# Reading an antibody interface with acylphosphatase

The target is acylphosphatase from Candidatus Beckwithbacteria bacterium, possibly a single domain: MKKHLNITITGRVQGVGFRFFVKSLATKFNLSGFVKNQINGSVYLEIEGDTPNIEEFLVKIKQGPRNAKVQDFKIEEVKIKNFASFEILR

The starting binder is an antibody Fv: VH: QVQLVQSGAEVKKPGASVKVSCRASGYNFTKYQIHWVRQAPGQGLEWMGWSNPLNGYTNYTQKFQGRVTLTTDTSINTAYMELSRLRPDDTAVYYCARIANIKGLLVGLDPWGQGTLVTVSS VL: QSVLTQPPSASGSPGQSVTISCTGTSNDPGLGDYLSWYQHHPGKAPKLMIYEDSKRPSGVPDRFSGSKSGNTASLTVSGLQAEDEADYYCNSEDENDHYVFGGGTKLTVL

A model of the two together, with the target as the first chain:
Amino acid sequence: MKKHLNITITGRVQGVGFRFFVKSLATKFNLSGFVKNQINGSVYLEIEGDTPNIEEFLVKIKQGPRNAKVQDFKIEEVKIKNFASFEILR
Amino acid sequence: QVQLVQSGAEVKKPGASVKVSCRASGYNFTKYQIHWVRQAPGQGLEWMGWSNPLNGYTNYTQKFQGRVTLTTDTSINTAYMELSRLRPDDTAVYYCARIANIKGLLVGLDPWGQGTLVTVSS
Amino acid sequence: QSVLTQPPSASGSPGQSVTISCTGTSNDPGLGDYLSWYQHHPGKAPKLMIYEDSKRPSGVPDRFSGSKSGNTASLTVSGLQAEDEADYYCNSEDENDHYVFGGGTKLTVL
Repeated sequence: MKKHLNITITGRVQGVGFRFFVKSLATKFNLSGFVKNQINGSVYLEIEGDTPNIEEFLVKIKQGPRNAKVQDFKIEEVKIKNFASFEILR
Repeated sequence: QVQLVQSGAEVKKPGASVKVSCRASGYNFTKYQIHWVRQAPGQGLEWMGWSNPLNGYTNYTQKFQGRVTLTTDTSINTAYMELSRLRPDDTAVYYCARIANIKGLLVGLDPWGQGTLVTVSS
Repeated sequence: QSVLTQPPSASGSPGQSVTISCTGTSNDPGLGDYLSWYQHHPGKAPKLMIYEDSKRPSGVPDRFSGSKSGNTASLTVSGLQAEDEADYYCNSEDENDHYVFGGGTKLTVL
């Protein structure tokens, strides 16, 4: 069953390669969507795909890349939008 | 009008440090990263790093890790770049620049400060 | 490892078009997902001319256009004018969120 999650990540998460880390994992787990930096210092992403793959993805993303310090996650499930690929947005 | 105004030119000896200031006006200083870019004589633009006034976080290119310190003082809307253990090849014009916000996208560097010449010579 | 390669110079006569190339490596994160272009007149601050490969900030004339195909980005200046004589830099981010500038291209108006 496919899910779509909107995720906001706070902490030391910009300038640590977080967006490329997210794109690499989304590709590995065959997920679509996007990730971007937000003005308030957070990382925002939308992810879409099969529930088991999303669950594995979330375990990795909550750890973050080596130089990140993840403090909080906000997760919201919304309707499927049918993204074709995974992109880094600016 | 958004402006970045930098401190004046500096002449330094090898081994010294330099601290360049960048005073911001016309926007909410805490909302936008300040980047630092330099240009040595006859060379291209070289990115050094950024600081985020909101939280004090920084990101430096590997070349400058350990020699550059980027700080901000939000009480006077000013960013600072300090470069230590100066060498003659650190002679350059140093620019501060703000991350741009174009239609909600954090893309590019706009505006830039006027540049600060730092000369390192014996 | 990210390197953005530009020709060191380009030239054209007034009214002509000139294209400046910017080529990254073929691996991630060569050019990255998006690329910017800056104009730099000596003695002045650099100016953002193109963002997200092809978009112009407000105030940049439409005779400046950008494109990207594969691992090569291009800046085209049409209707060349004397004030277009400047250095031009492409810029992208690498996988560590570090900015990378190309080596720069000196555009001469003949």

Heavy-chain residues carry the prefix H: and light-chain residues L:, each numbered sequentially along its chain. Unprefixed residues belong to the target. All structures and outcomes here are computed, not measured in a laboratory.

The site includes a glycine-rich loop from Gly11 to Gly17, helix residues Arg19 and Phe20, a loop bearing Ile39 and Asn40, and the tail ending at Arg90. Initially, CDR-H2 meets both loops, CDR-H3 reaches Ile39 and Arg90, and the light chain sets acidic side chains against Arg19, Lys23 and Arg90.

## The Arg90 tail and the glycine-rich loop

Round 1 evaluates H:L105E with L:Y34F, which is predicted to neither help nor hurt binding. The CDR-H3 glutamate lies against Arg90 as the leucine does, without forming a salt bridge. In CDR-L1, phenylalanine extends the tyrosine's Arg90 contact to Ile88 and Leu89, while L:Glu93 stops packing there. The starting design stays.

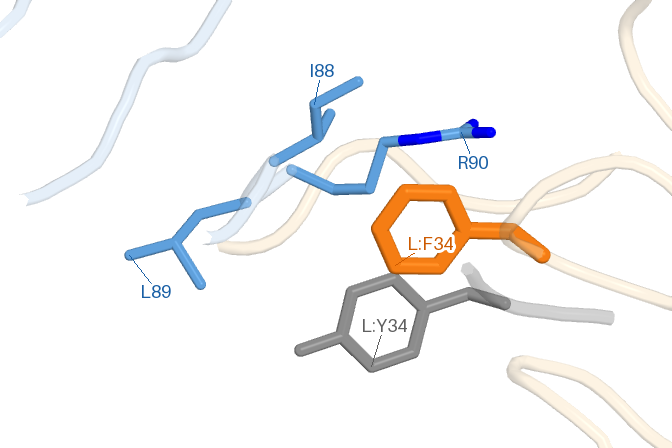
L:Y34F beside Ile88, Leu89 and Arg90, with the old side chain gray, the new one orange and target residues blue. The close-ups each come from a single predicted structure, whose polar contacts are dashed; only those that persist from model to model count as bonds in the text.

In round 2, H:W50Y with H:Y57W appears to compromise predicted binding severely. In the running best, H:Trp50 rests on Gln14 and Gly15, and H:Tyr57 on Gly11 and Arg12. The variant cannot be placed reliably, so these CDR-H2 sites may need particular ring shapes.

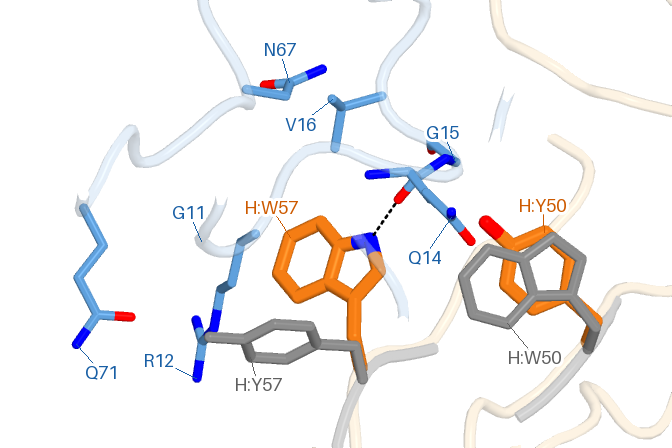
H:W50Y and H:Y57W with Gly11, Arg12, Gln14 and Gly15.

Round 3 combines L:Y34F, L:P57L and L:N96F, and predicted target engagement improves. In CDR-L3, where asparagine only grazes the loop, L:Phe96 covers Val16 and Gly17, plausibly because a flat ring fits well over exposed backbone. L:Phe34 keeps its Arg90 packing and adds a backbone hydrogen bond to it, while CDR-L2 position 57 remains out of steady contact.

Elsewhere, H:Gly104 and H:Leu106 gain backbone hydrogen bonds to Lys36 and Arg90, though some contacts with Gly15, Val16 and Arg90 lapse. No single change can take the credit, and all three enter the running best.

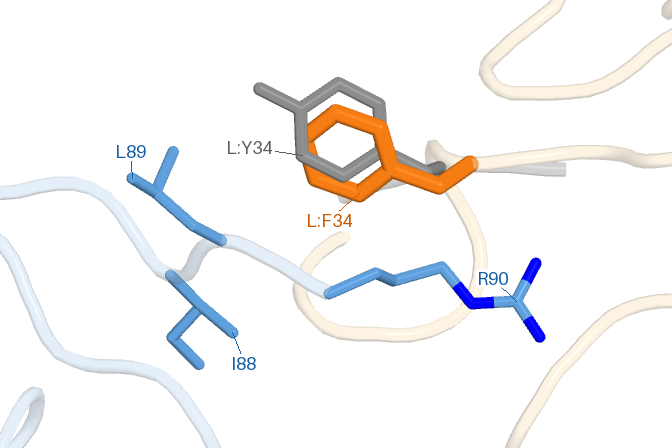
L:Y34F with Ile88, Leu89 and Arg90.

## CDR-H3 and CDR-L3

Under round 4's H:L106K, H:V107L and L:N91Y, the interface is expected to become much weaker. H:Leu106 normally nestles against Asn37 and Ile39, while the other two positions skim Arg90. No dependable pose emerges. Lysine may bring an unwelcome charge near that arginine, or the larger residues may crowd it.

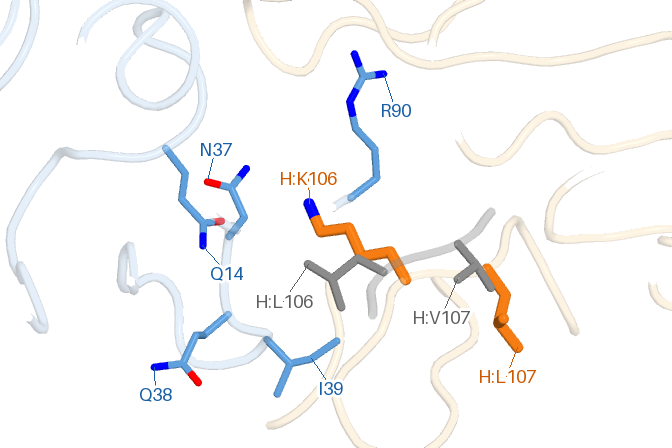
H:L106K and H:V107L with Asn37, Ile39 and Arg90.

The round 5 binder, bearing H:Y32V, H:N59Q and L:D97Y, is predicted to engage far less tightly than the running best. L:Asp97 forms a salt bridge with Arg19 and hydrogen bonds with Asn37 and the Gly15 backbone, a network that uncharged, bulky tyrosine is unlikely to reproduce. The changes also remove the CDR-H1 ring on Ile39 and lengthen a residue near Gly15. With the pose uncertain, blame cannot be divided.

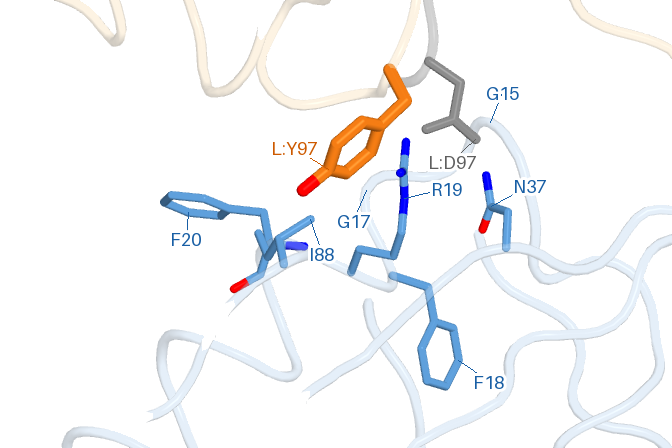
L:D97Y with Gly15, Arg19 and Asn37.

Round 6 evaluates H:N59W, H:N101Y and L:Y99Q, which greatly hurt predicted binding. Tryptophan sits more fully on Gly15, tyrosine keeps position 101 on Ile39, and L:Gln99 remains at the fringe of Arg90. However, H:Trp50 leaves Gln14, and H:Leu106 shifts from Asn37 and Ile39 to Arg90. The new rings may displace useful neighbors.

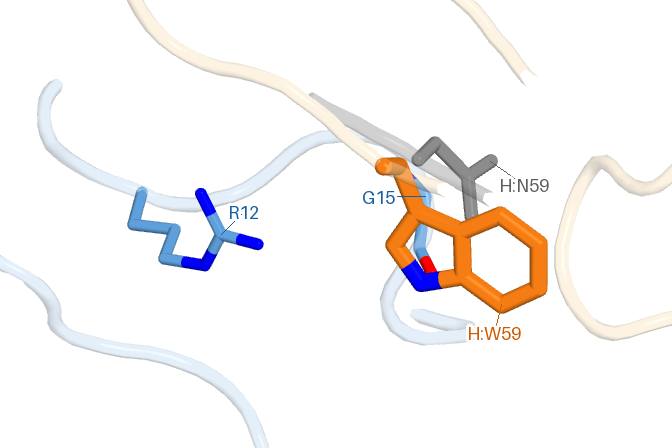
H:N59W with Arg12 and Gly15.

In round 7, H:N101F with L:Y99A appears to reduce modelled binding. Phenylalanine still meets Ile39, alanine gives up a faint Arg90 contact, and H:Leu106 shifts as before. The repetition suggests that a ring at H:101 competes with the leucine, although both rounds also remove L:Tyr99.

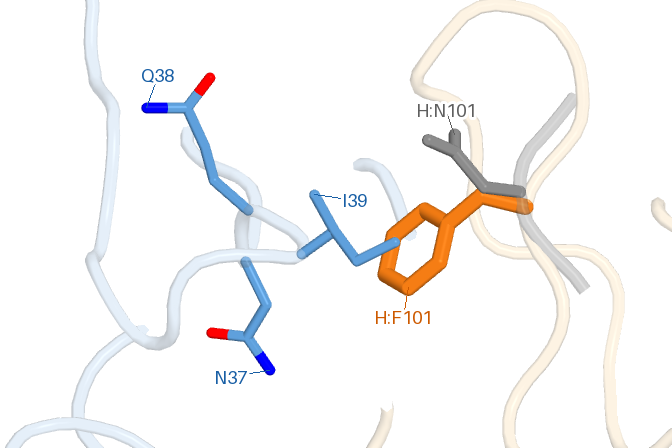
H:N101F with Asn37, Gln38 and Ile39.

Round 8 brings L:L31Q, L:N91Y and L:F96K, and predicted engagement falls. Glutamine loosens the CDR-L1 contact with Ile88, tyrosine makes no steady contact, and lysine only brushes the loop that phenylalanine covers. Hydrogen bonds from H:Gly104 to Lys36 and L:Ser36 to Arg90 also disappear. Losing nonpolar surface is a plausible cause.

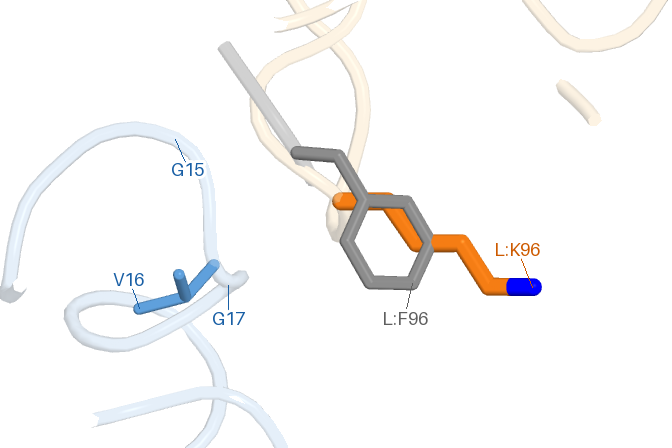
L:F96K with Gly15, Val16 and Gly17.

## From Gln14 to Phe20

Under round 9's H:W50H, H:T58Y and L:D28S, the modelled interface becomes far weaker. The smaller histidine retains little of tryptophan's contact with Gln14, tyrosine remains marginal at Arg12, and serine loses a slight touch on Phe20. New hydrogen bonds from H:Asn59 and L:His98 to the loop apparently cannot compensate, as others to Gly15, Lys36 and Arg90 vanish.

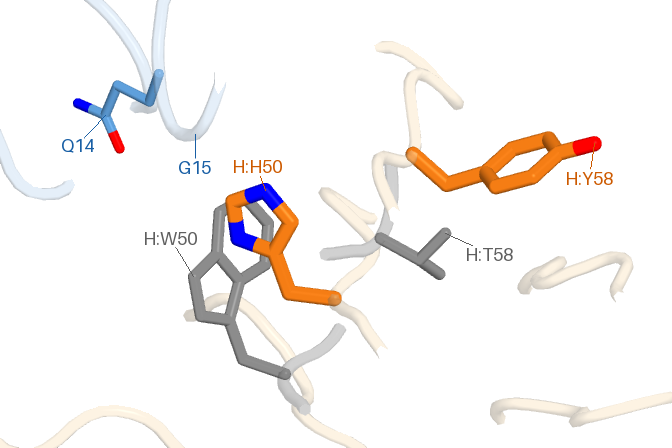
H:W50H and H:T58Y with Gln14 and Gly15.

The round 10 binder, bearing H:Y57M, H:I99K and L:D97Q, is expected to hold the target much less tightly. Methionine removes the ring over Gly11 and Arg12, lysine adds charge near Ile39, and glutamine cannot form a salt bridge with Arg19. Any of these could explain why no trustworthy pose is found.

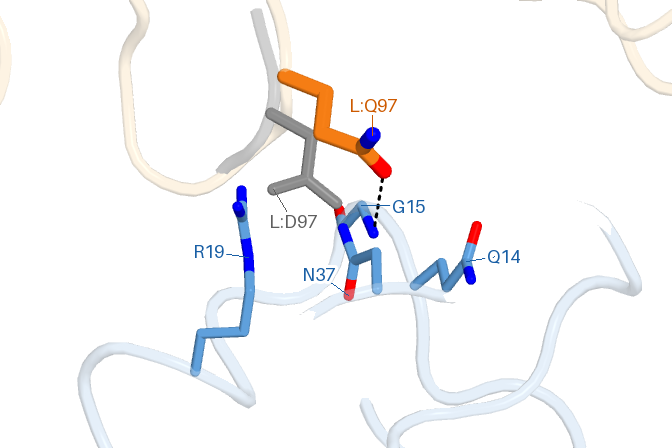
L:D97Q with Gln14, Gly15, Arg19 and Asn37.

Round 11 evaluates H:I99V with L:E93L, which sharply hurts predicted binding and leaves the pose unresolved. Valine merely trims a residue that hardly reaches Ile39, whereas leucine removes a CDR-L3 carboxylate bridging Arg19 and Arg90. The lost charge is the likelier cause, though it is not tested alone.

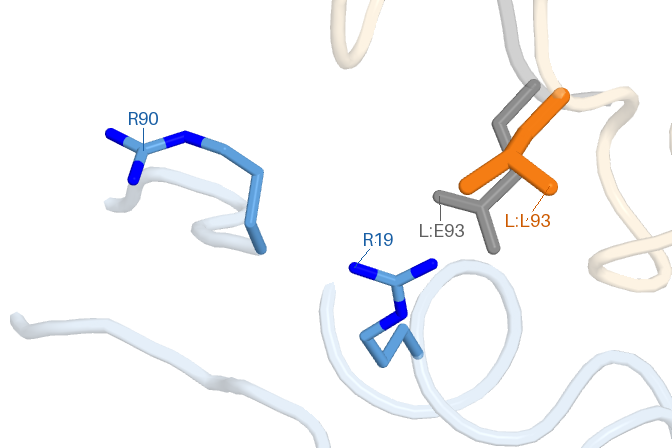
L:E93L with Arg19 and Arg90.

In round 12, H:L54H with L:E95I appears neutral for predicted binding. Histidine makes less contact with Asn40 than leucine, and isoleucine lies on Phe20 just as glutamate does. This acid therefore seems to contribute mainly its carbon chain. The running best is unchanged.

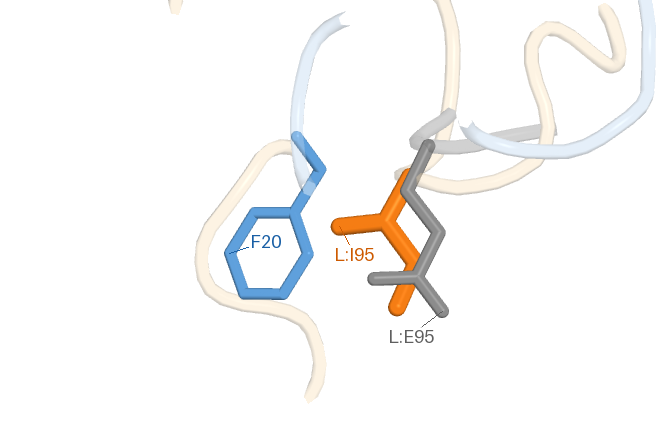
L:E95I with Phe20.

Round 13 pairs H:N59Q with L:D28T, and computed engagement drops steeply. Glutamine gains contact with Gly15 and threonine withdraws from Phe20, while the H:Gly104 and L:Ser36 hydrogen bonds break. The local contacts poorly explain so large a loss. L:Asp28, also replaced in round 9, may help shape CDR-L1.

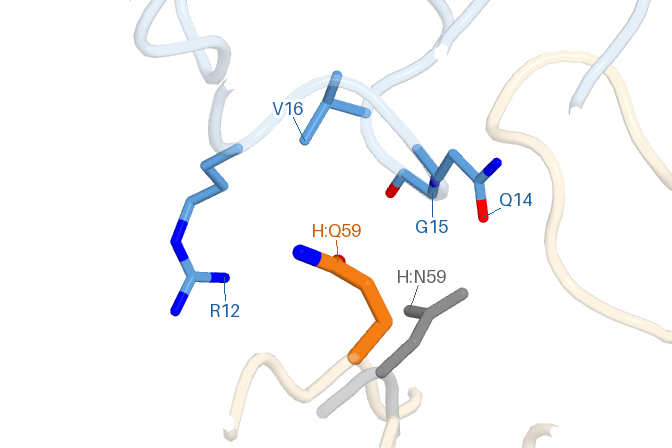
H:N59Q with Arg12, Gln14, Gly15 and Val16.

Under round 14's H:Y32D and L:F96D, the interface is predicted to become far weaker. Short, charged aspartates replace the rings on Ile39 and on Val16 and Gly17, and neither maintains that packing. H:Leu106 also leaves Asn37 and Ile39, and L:Asp33 ends up near the like-charged Glu87. Acids seem poorly suited to replacing these rings.

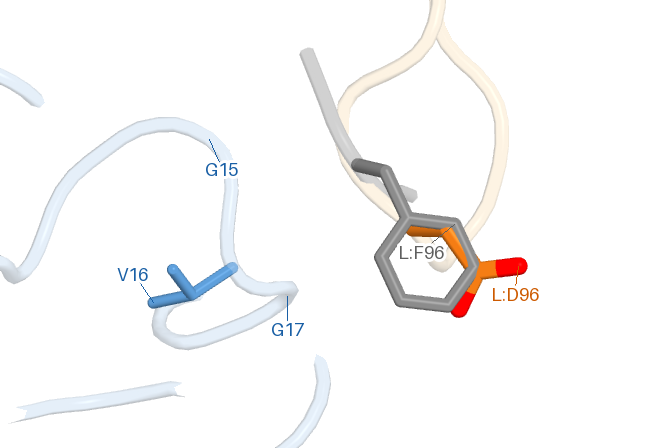
L:F96D with Gly15, Val16 and Gly17.

## Around Ile39 and CDR-L1

The round 15 binder, bearing H:L54N and H:N101E, is predicted to engage more tightly than the running best. Asparagine has less contact with Asn40 than leucine, while glutamate stays against Ile39. H:Lys31 now joins it there, and L:Glu93 regains its packing on Arg90. Glutamate's flexible chain may fit where the earlier rings crowd, but the two changes are not separated. Both carry forward.

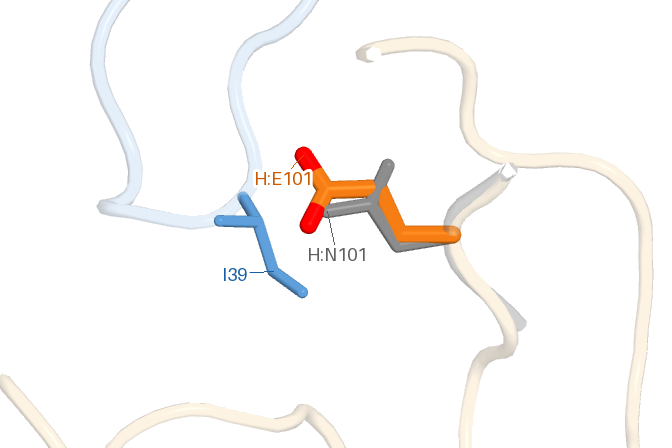
H:N101E with Ile39.

Round 16 evaluates H:A100I with L:L31V, which helps predicted binding. Neither new residue touches the target steadily: valine gives up leucine's by now faint contact with Phe20, and L:Phe34 loses contact with Leu89. The contacts do not explain the gain, which might come from steadier CDR-H3 or CDR-L1 conformations. Both changes are kept.

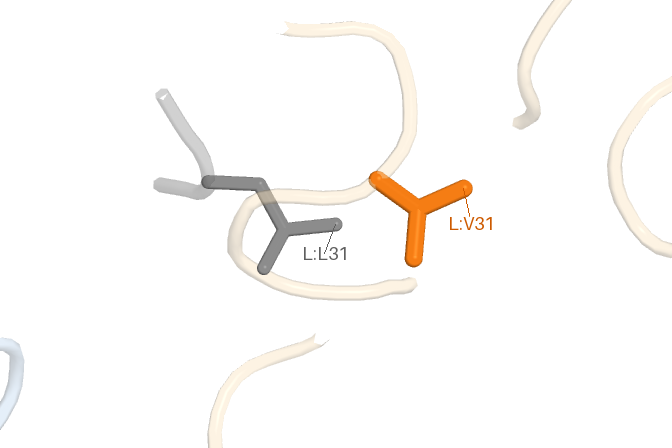
L:L31V, with the old binder laid onto the new pose and no target residue close enough to draw.

## The whole interface

The overall best is the round 16 design, carrying H:L54N, H:A100I, H:N101E, L:L31V, L:Y34F, L:P57L and L:N96F. Its interface is confidently modelled, and its predicted binding is far better than the start's.

Its sequence is: VH: QVQLVQSGAEVKKPGASVKVSCRASGYNFTKYQIHWVRQAPGQGLEWMGWSNPNNGYTNYTQKFQGRVTLTTDTSINTAYMELSRLRPDDTAVYYCARIIEIKGLLVGLDPWGQGTLVTVSS VL: QSVLTQPPSASGSPGQSVTISCTGTSNDPGVGDFLSWYQHHPGKAPKLMIYEDSKRLSGVPDRFSGSKSGNTASLTVSGLQAEDEADYYCNSEDEFDHYVFGGGTKLTVL

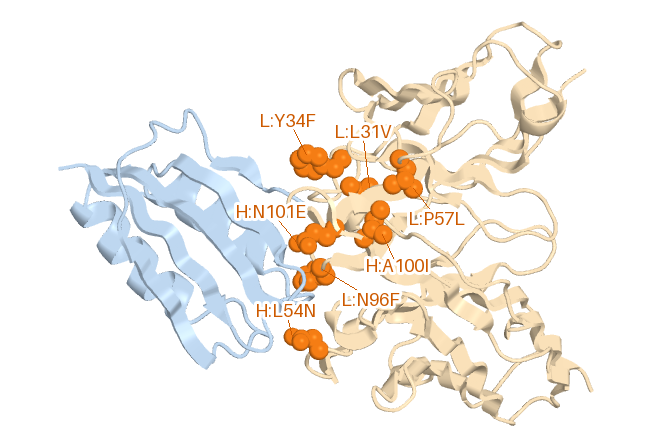
The final complex, with the target pale blue, the binder pale orange and side chains that differ from the start as orange spheres.

The predictions favor acids facing the target's arginines: L:Glu93 between Arg19 and Arg90, and L:Asp97 linking Arg19, Asn37 and Gly15. Along the glycine-rich loop they favor the rings of H:Trp50, H:Tyr57 and L:Phe96. Ile39 suits a cluster of H:Lys31, H:Tyr32, H:Glu101 and H:Leu106, while H:Asn54 hydrogen-bonds to the Asn40 backbone in the final model. Arg90 takes L:Phe34 packing and hydrogen bonds from small polar side chains at L:Ser36 and L:Asn91. Phe20 accepts either glutamate or isoleucine at L:95.

The predictions argue against neutralizing the bridging acids, putting charge at L:96, placing rings at H:101, enlarging H:Asn59 or replacing L:Asp28. Because every round combines changes, these preferences remain inferences about individual positions.